# Side-chain swaps in a nanobody against an ArsR family regulator

The target is an ArsR family transcriptional regulator from the Erythrobacter/Porphyrobacter group, possibly a single domain of it.

Target sequence: MSLAAAAAAQLLTIQRLEVLQLLADQPSGSANDAALCEALNAMSHVVSRDRMRELLFWLQAQGALHVLDLRMSSGMIVATLTERGHDIARGRSRIAGVAAIDGREA

Starting nanobody, numbered sequentially along the chain: QVQLVESGGGLVQAGGSLRLSCAVSGRIPDNDPTGWFRQAPGKEREFVATISRINGAPLYADSVKGRFTISRDTAKNMVFLQMNSLKIEDTALYYCAVTKVGLNANNKLTFKPLYWGQGTQVTVSS

A model of the two together, with the target as the first chain:
């Protein structure tokens, strides 16, 4: 594995964590893919809508969130945290492929 | 510990220009953008602009788009706000801040200040 490939893999784990944390800050635990994409881009993670959707489907496959697919009607998908997703976002649980957090935020 | 020191404020005539500087020190997460906020007397502090510490991507409040430019010097860990075409309404105490990116209940981008300095006064006269 090249250094570039290892760095990209690590960056993806951080982006996955950031998505979960953004959702956990919502009272509903939900946000659409366009909003999540804007937030990650503001954090300097240049992420296309298509890449965000891949990330969300991956997190759904891990049981961390549910995706409501409204692409045919509204042009968006909506992600909602599961209880497991909340636990990961707050550092109470871990999954492979999502970056670890310190468990403490100032 | 995180410290932000603003400079470059002053008195300027409407239509004029001013450049604010912010020296940032201490340990800051890479994904926390640095930005500028301002507070006029008797008003709430408002967002002006942010810049990514990693890739330099800027964001501006609608009231300053086209007139203000945020930039950075990564080597010196500094952030700048170039203010052109200044208006009397731009009079305020300008704060540099490190922010946390979030979303509000309407799925709109938010920037919550985590740390900020004491501010630098900008006064625009007619």
């Amino acid at each position: 594995m090249s250094l570039a490939a290892a760095a990209a893999a690590q960056l993806l784990t951080i982006q996955r964590l950031e998505v979960l944390q953004l959702l956990a800050d919502q009272p509903s635990g939900s946000a659409n893919d366009a909003a999540l994409c804007e937030a990650l881009n503001a954090m300097s993670h240049v992420v296309s809508r298509d890449r965000m959707r891949e990330l969300l489907f991956w997190l759904q496959a891990q049981g961390a969130l549910h995706v409501l697919d409204l692409r045919m009607s509204s042009g968006m998908i909506v992600a909602t945290l599961t209880e497991r997703g909340h636990d990961i976002a707050r550092g109470r649980s871990r999954i492979a492929g999502v970056a670890a957090i310190d468990g403490r935020e100032a | 510990q995180v410290q932000l020191v603003e400079s470059g404020g002053g008195l300027v005539q409407a239509g004029g220009s001013l450049r604010l500087s912010c020296a940032v020190s201490g340990r800051i997460p890479d994904n926390d953008p640095t930005g500028w906020f301002r507070q006029a007397p008797g008003k709430e502090r408002e967002f002006v602009a942010t810049i990514s510490r990693i890739n330099g991507a800027p964001l501006y409040a609608d009231s300053v788009k086209g007139r203000f430019t945020i930039s950075r010097d990564t080597a010196k860990n500094m952030v700048f706000l170039q203010m052109n075409s200044l208006k009397i309404e731009d009079t305020a105490l300008y704060y540099c801040a490190v922010t946390k990116v979030g979303l509000n209940a309407n799925n709109k981008l938010t920037f919550k200040p985590l740390y900020w300095g004491q501010g630098t006064q900008v006064t625009v006269s007619s």

All structures and outcomes here are computed predictions, untested by experiment.

## 1. Ser52Phe

Q: Ser52, in the binder's CDR2 loop, hydrogen-bonds to target Ser44. If Ser52Phe goes in, is the predicted complex more or less stable?

A: Less stable, and the mutant has no reliable pose. Phenylalanine lacks the hydroxyl and is probably too bulky this close to the target's Ser44 loop. The starting design remains the baseline.

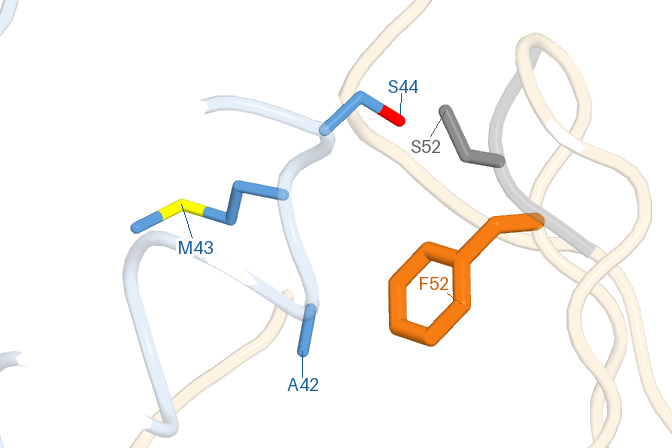
Ser52Phe beside target Ala42, Met43 and Ser44, with the old side chain gray, the new one orange and target residues blue. Dashes in these pictures mark polar contacts in a single prediction; the text counts only contacts that most of the models share.

## 2. Asn107His

Q: Binder Asn107, in CDR3, rests against target Ala31 and Ala35 and hydrogen-bonds to the backbone of Asn32. Is predicted binding enhanced by Asn107His?

A: No, diminished, and the mutant's placement is uncertain. Histidine can also form hydrogen bonds, but its ring may fit here less well than the compact amide. Asn107 stays.

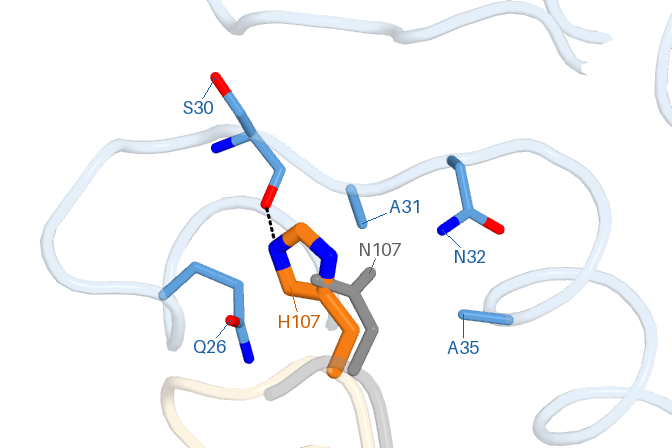
Asn107His with target Ala31, Asn32 and Ala35.

## 3. Leu103Ile

Q: Binder Leu103, in CDR3, lies on Ala35 and Ala39 of a target helix. Would Leu103Ile be a step backward in predicted binding?

A: No, a large step forward. Ile103 keeps those contacts, adds target Ala31 and Leu36, and makes a backbone hydrogen bond to Gln26. Binder Asn107 trades its packing on Ala31 for Asn32. Branching nearer the backbone seems to suit this hydrophobic patch. This mutant becomes the baseline.

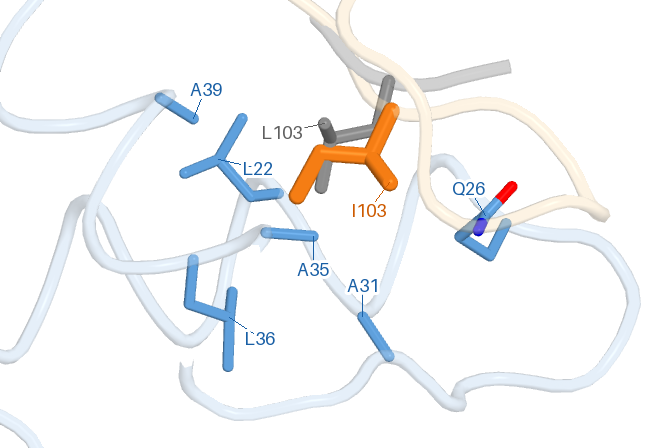
Leu103Ile among target Gln26, Ala31, Ala35, Leu36 and Ala39.

## 4. Ile54Val

Q: Binder Ile54, in CDR2, leans on target Ser44. Should I expect Ile54Val to leave binding intact, or change it?

A: Leave it intact, by prediction. Valine still touches Ser44, so isoleucine's extra carbon apparently adds little. The baseline keeps Ile54.

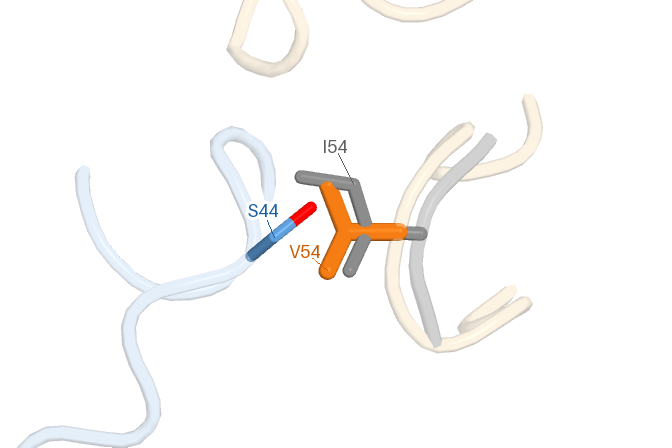
Ile54Val next to target Ser44.

## 5. Asn31Gln

Q: Binder Asn31, in CDR1, hydrogen-bonds to target Glu18 and touches Met43. After Asn31Gln, is the nanobody predicted to bind worse than the baseline?

A: No, about the same. The longer amide keeps the Met43 contact but loses the bond to Glu18, suggesting that this bond contributes little. The swap is not carried forward.

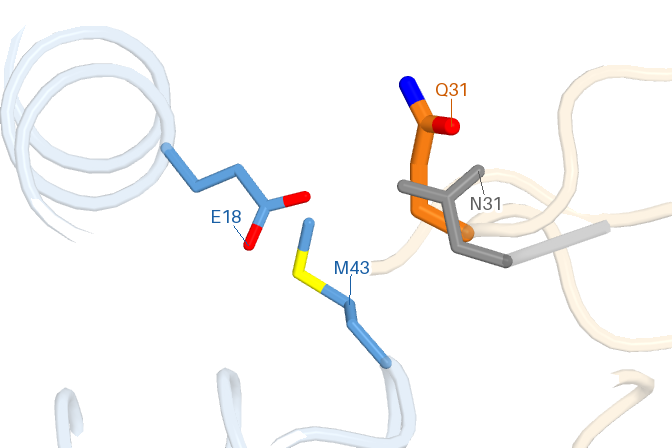
Asn31Gln with target Glu18 and Met43.

## 6. Pro33Ala + Leu109Ile + Phe111Leu

Q: In the binder's CDR1, Pro33 grazes target Ala42. In CDR3, Leu109 sits on target Glu38 and Ala39, and Phe111 on Ala42. With Pro33Ala + Leu109Ile + Phe111Leu, is the modelled complex more or less stable?

A: Much less stable, with no dependable pose. Removing a rigid proline while reshaping two hydrophobic side chains may loosen the surface facing the target helix, but no single swap can be blamed. All are dropped.

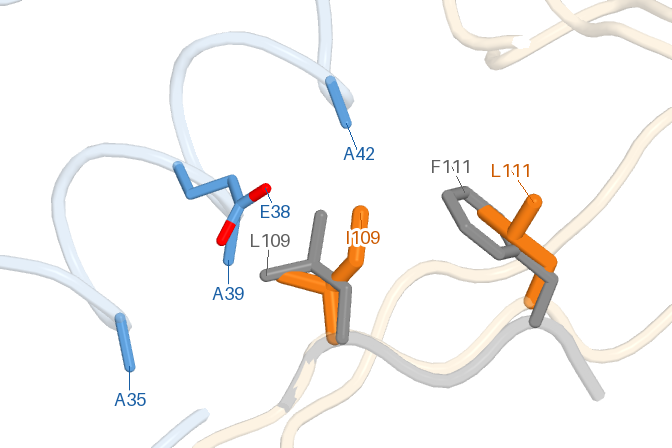
Leu109Ile and Phe111Leu against target Glu38, Ala39 and Ala42.

## 7. Leu109Tyr

Q: Binder Leu109 covers target Glu38 and Ala39. Does Leu109Tyr on its own enhance predicted binding?

A: No, it diminishes it. Tyrosine keeps both contacts and reaches Ala42, but the pose shifts. Binder Ser52 and Ile54 let go of target Ser44, with Ile54 moving to His45, and binder Asn31 hydrogen-bonds to target Gln21 instead of Glu18. The ring probably fits only at a cost to the other loops. Leu109 stays.

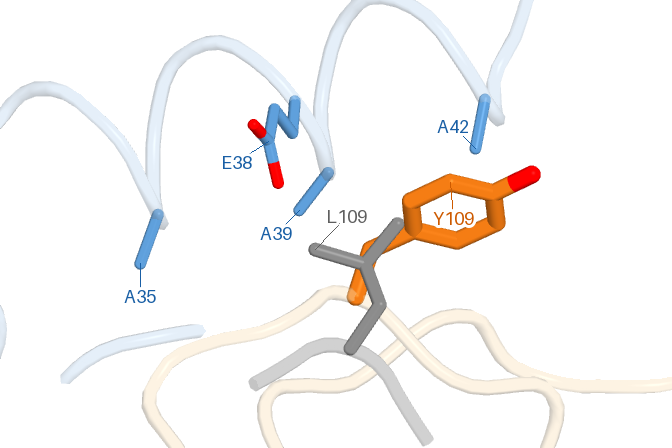
Leu109Tyr over target Glu38, Ala39 and Ala42.

## 8. Ile54Leu + Asn107Val + Leu109Asp

Q: Binder Ile54 touches target Ser44, Asn107 bonds to the target's Asn32 backbone and touches Ala35, and Leu109 lies on target Glu38 and Ala39. Would Ile54Leu + Asn107Val + Leu109Asp be a predicted step backward?

A: Yes, a large one, and no trustworthy pose emerges. Valine's side chain cannot hydrogen-bond, and aspartate would put a negative charge beside target Glu38. Either could hurt, though this mutant cannot separate the swaps. The baseline stands.

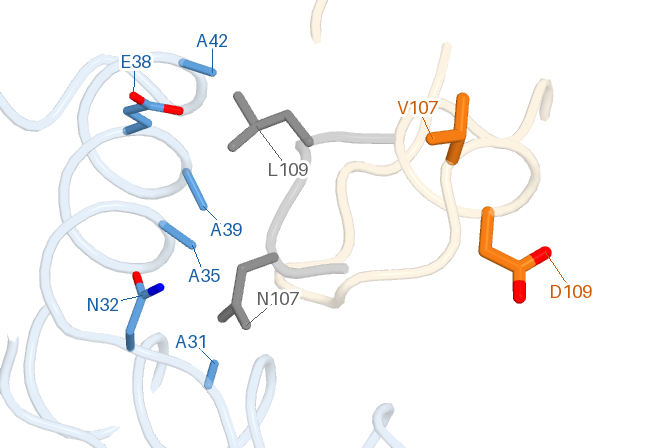
Asn107Val and Leu109Asp, laid onto the baseline's pose, near target Asn32, Ala35, Glu38 and Ala39.

## 9. Ile103Trp

Q: Binder Ile103 nestles against target Ala31, Ala35, Leu36 and Ala39, with its backbone bonded to Gln26. Should I expect Ile103Trp to leave binding intact, or change it?

A: Change it, much for the worse in the prediction, which leaves the pose unresolved. A patch that distinguishes isoleucine from leucine probably has no room for an indole ring. Ile103 is retained.

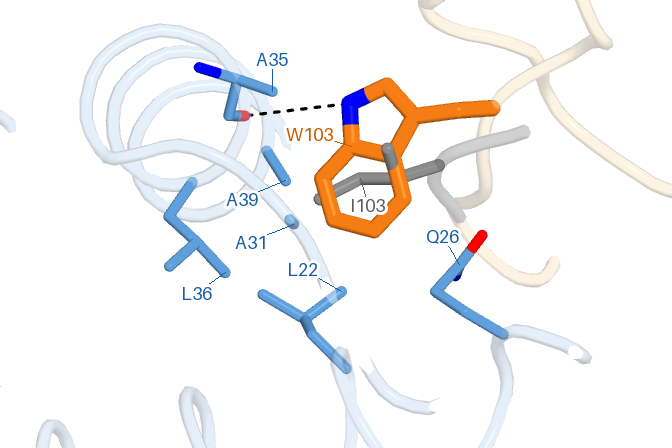
Ile103Trp among target Gln26, Ala31, Ala35, Leu36 and Ala39.

## 10. Ala57Tyr

Q: Binder Ala57, in CDR2, has no consistent contact with the target. Is the nanobody a worse binder after Ala57Tyr than the baseline is?

A: No, it is predicted to bind far better. Tyr57 lies across target Glu38, Asn41 and Ala42. Binder Asn55 gains a hydrogen bond to the Asn41 backbone, while Phe111 loses touch with Ala42. The longer side chain probably helps by reaching a part of the helix that alanine cannot. This is the new baseline.

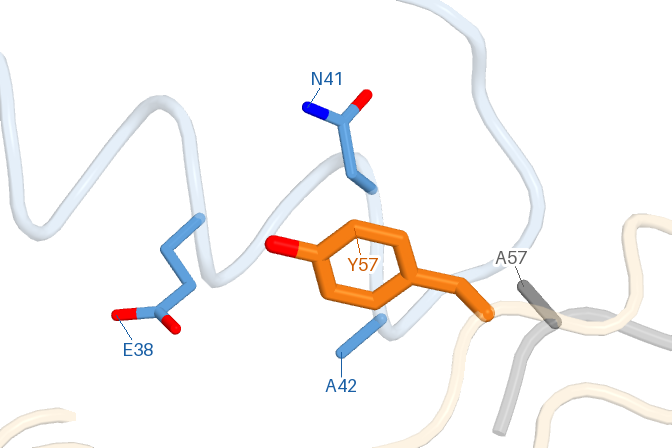
Ala57Tyr beside target Glu38, Asn41 and Ala42.

## 11. Asp32His + Ser52Ala + Ala105Gly

Q: In the binder, Asp32 (CDR1) makes no lasting target contact, Ser52 touches and hydrogen-bonds to target Ser44, and Ala105 (CDR3) brushes target Gln26. If Asp32His + Ser52Ala + Ala105Gly goes in, is the predicted complex more or less stable?

A: More stable. His32 and Gly105 add no contacts. Ala52 gives up the hydrogen bond but fits against target Ala42 and Ser44, and the backbones of binder Arg53 and Ile54 now bond to Ser44. A smaller residue may let CDR2 settle closer, although the credit cannot be assigned to one swap. All three enter the baseline.

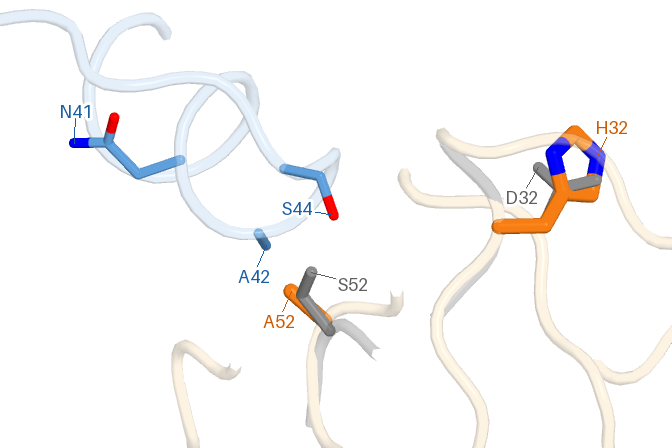
Ser52Ala and Asp32His with target Asn41, Ala42 and Ser44.

## 12. Lys100Gly

Q: Binder Lys100, in CDR3, forms a salt bridge with target Asp25. Is predicted binding enhanced by Lys100Gly?

A: No, diminished. Glycine makes no steady contact, and binder Asn55 loses its bond to the target's His45 backbone. Binder Lys112 pairs with Asp25 instead, apparently without making up the loss. Glycine may also loosen the loop. Lys100 stays.

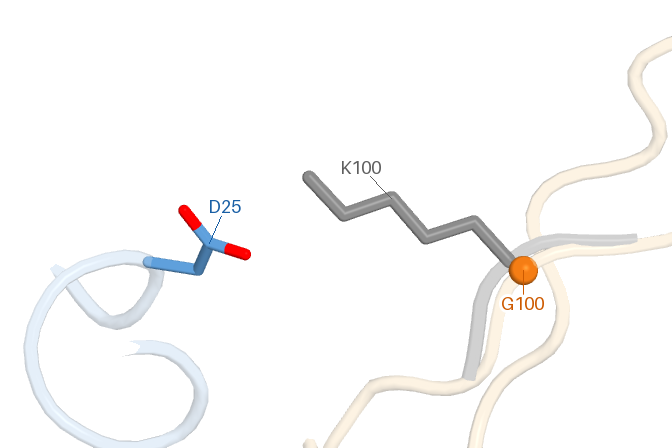
Lys100Gly near target Asp25.

## 13. Leu109Tyr

Q: Binder Leu109 still rests on target Glu38 and Ala39, but the baseline now includes Tyr57 and Ala52. Would Leu109Tyr be a step backward here?

A: Yes, predicted binding worsens sharply. Tyr109 touches the same residues as leucine. Binder Asn55 bonds to target Ser44 instead of Asn41, Asp30 loses its backbone bond to Ser44, and Ala52 leaves Ala42. Ile103 gains contact with target Gln26. Again the ring seems to disturb the other loops, and the swap is discarded.

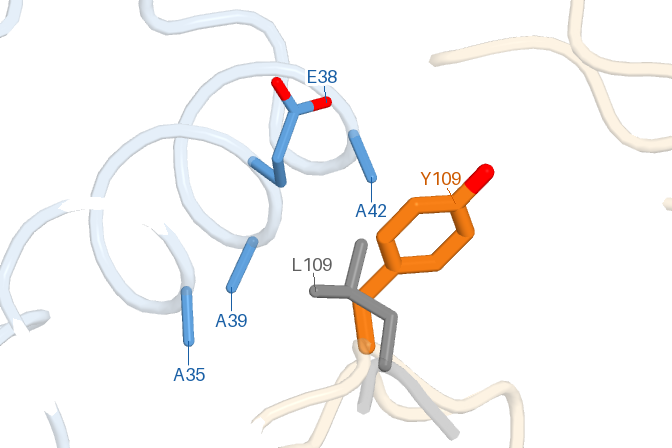
Leu109Tyr with target Ala35, Glu38, Ala39 and Ala42.

## 14. Asn107His

Q: Binder Asn107 bonds to the target's Asn32 backbone and touches Asn32 and Ala35. Should I expect Asn107His to leave the present baseline's binding intact, or change it?

A: Change it for the worse, by prediction. Histidine keeps the hydrogen bond but touches Ala31 in place of Ala35. Farther away, binder Asp30 and Asn55 lose their bonds to target Ser44 and His45. Shape therefore seems to matter as well as hydrogen bonding. The baseline keeps Asn107.

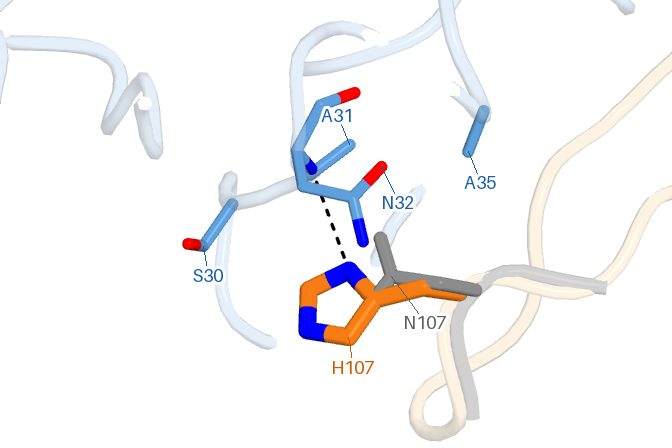
Asn107His beside target Ala31, Asn32 and Ala35.

## 15. Asn31Gly + Ala52Tyr + Leu109Trp

Q: Binder Asn31 contacts target Glu18 and Met43, Ala52 contacts target Ala42 and Ser44, and Leu109 contacts target Glu38 and Ala39. After Asn31Gly + Ala52Tyr + Leu109Trp, is predicted binding worse than the baseline's?

A: Yes, far worse. Gly31 loses its contacts, Tyr52 moves to target Met43, and Trp109 adds Ala42. Binder Asp30, Arg53 and Ile54 all lose their backbone bonds to Ser44, though Asn55 gains a bond to it. Crowding is plausible, since rings at 52 and 109 also fare poorly alone, but each swap's share is unknown. None is kept.

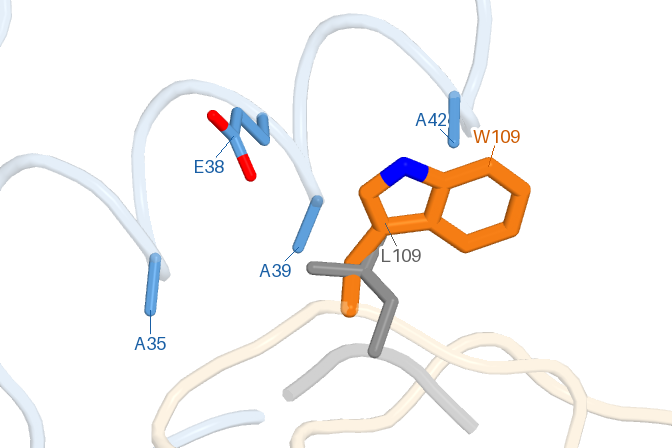
Leu109Trp over target Glu38, Ala39 and Ala42.

## 16. Asn55Ser + Tyr57Asn + Leu59Glu

Q: In the binder's CDR2, Asn55 bonds to the backbones of target Asn41 and His45 and touches Ser44. Tyr57 covers target Glu38, Asn41 and Ala42, and Leu59 touches Glu38. With Asn55Ser + Tyr57Asn + Leu59Glu, is the modelled complex more or less stable?

A: About equally stable. Ser55 makes a backbone bond to target Ser44, Asn57 bonds to the Asn41 backbone, and Glu59 has no steady contact. Binder Asp30 loses Ser44 and Ala52 loses Ala42. The new bonds may offset these losses, but the contacts do not fully explain the tie. The baseline is unchanged.

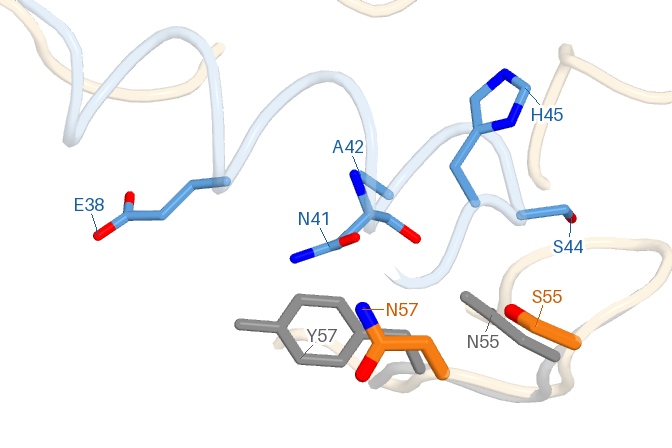
Asn55Ser and Tyr57Asn with target Glu38, Asn41, Ala42, Ser44 and His45.

## What this target wants from a binder

The best design is mutant 11, carrying Asp32His + Ser52Ala + Ala57Tyr + Leu103Ile + Ala105Gly. It is predicted to bind far better than the starting nanobody, and its interface is modelled with confidence.

Final sequence: QVQLVESGGGLVQAGGSLRLSCAVSGRIPDNHPTGWFRQAPGKEREFVATIARINGYPLYADSVKGRFTISRDTAKNMVFLQMNSLKIEDTALYYCAVTKVGINGNNKLTFKPLYWGQGTQVTVSS

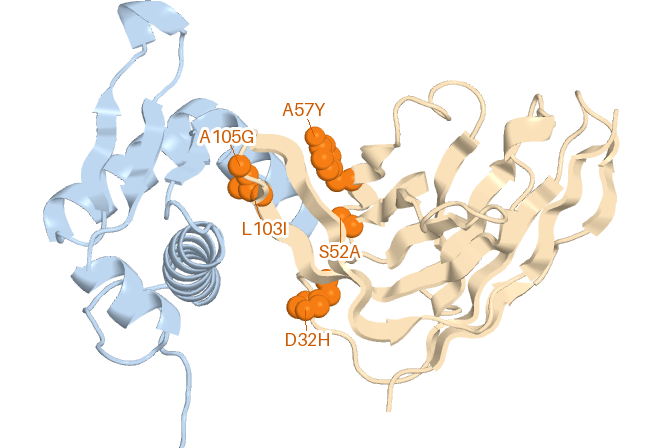
The whole final complex, with the target pale blue, the binder pale orange and side chains that differ from the start as orange spheres.

The predictions favor medium-sized aliphatic side chains against the target helix from Ala35 to Met43: isoleucine at binder position 103 and leucine at 109, alongside the untested Val101. They also favor a residue at 57 that reaches target Asn41. Tyrosine gives a large gain there, though asparagine holds level when accompanied by other swaps.

At the target's Ser44 loop, they favor a small residue at binder position 52, with the surrounding backbone free to hydrogen-bond. The preferred polar contacts are binder Lys100 with target Asp25 and binder Asn107 with the target's Asn32 backbone. Binder positions 31 and 54 tolerate conservative swaps.

The predictions argue against aromatic rings at binder positions 52, 103, 107 and 109, and against glycine at 100. Added bulk is favored where it reaches uncovered target surface, and disfavored where the loops already sit close.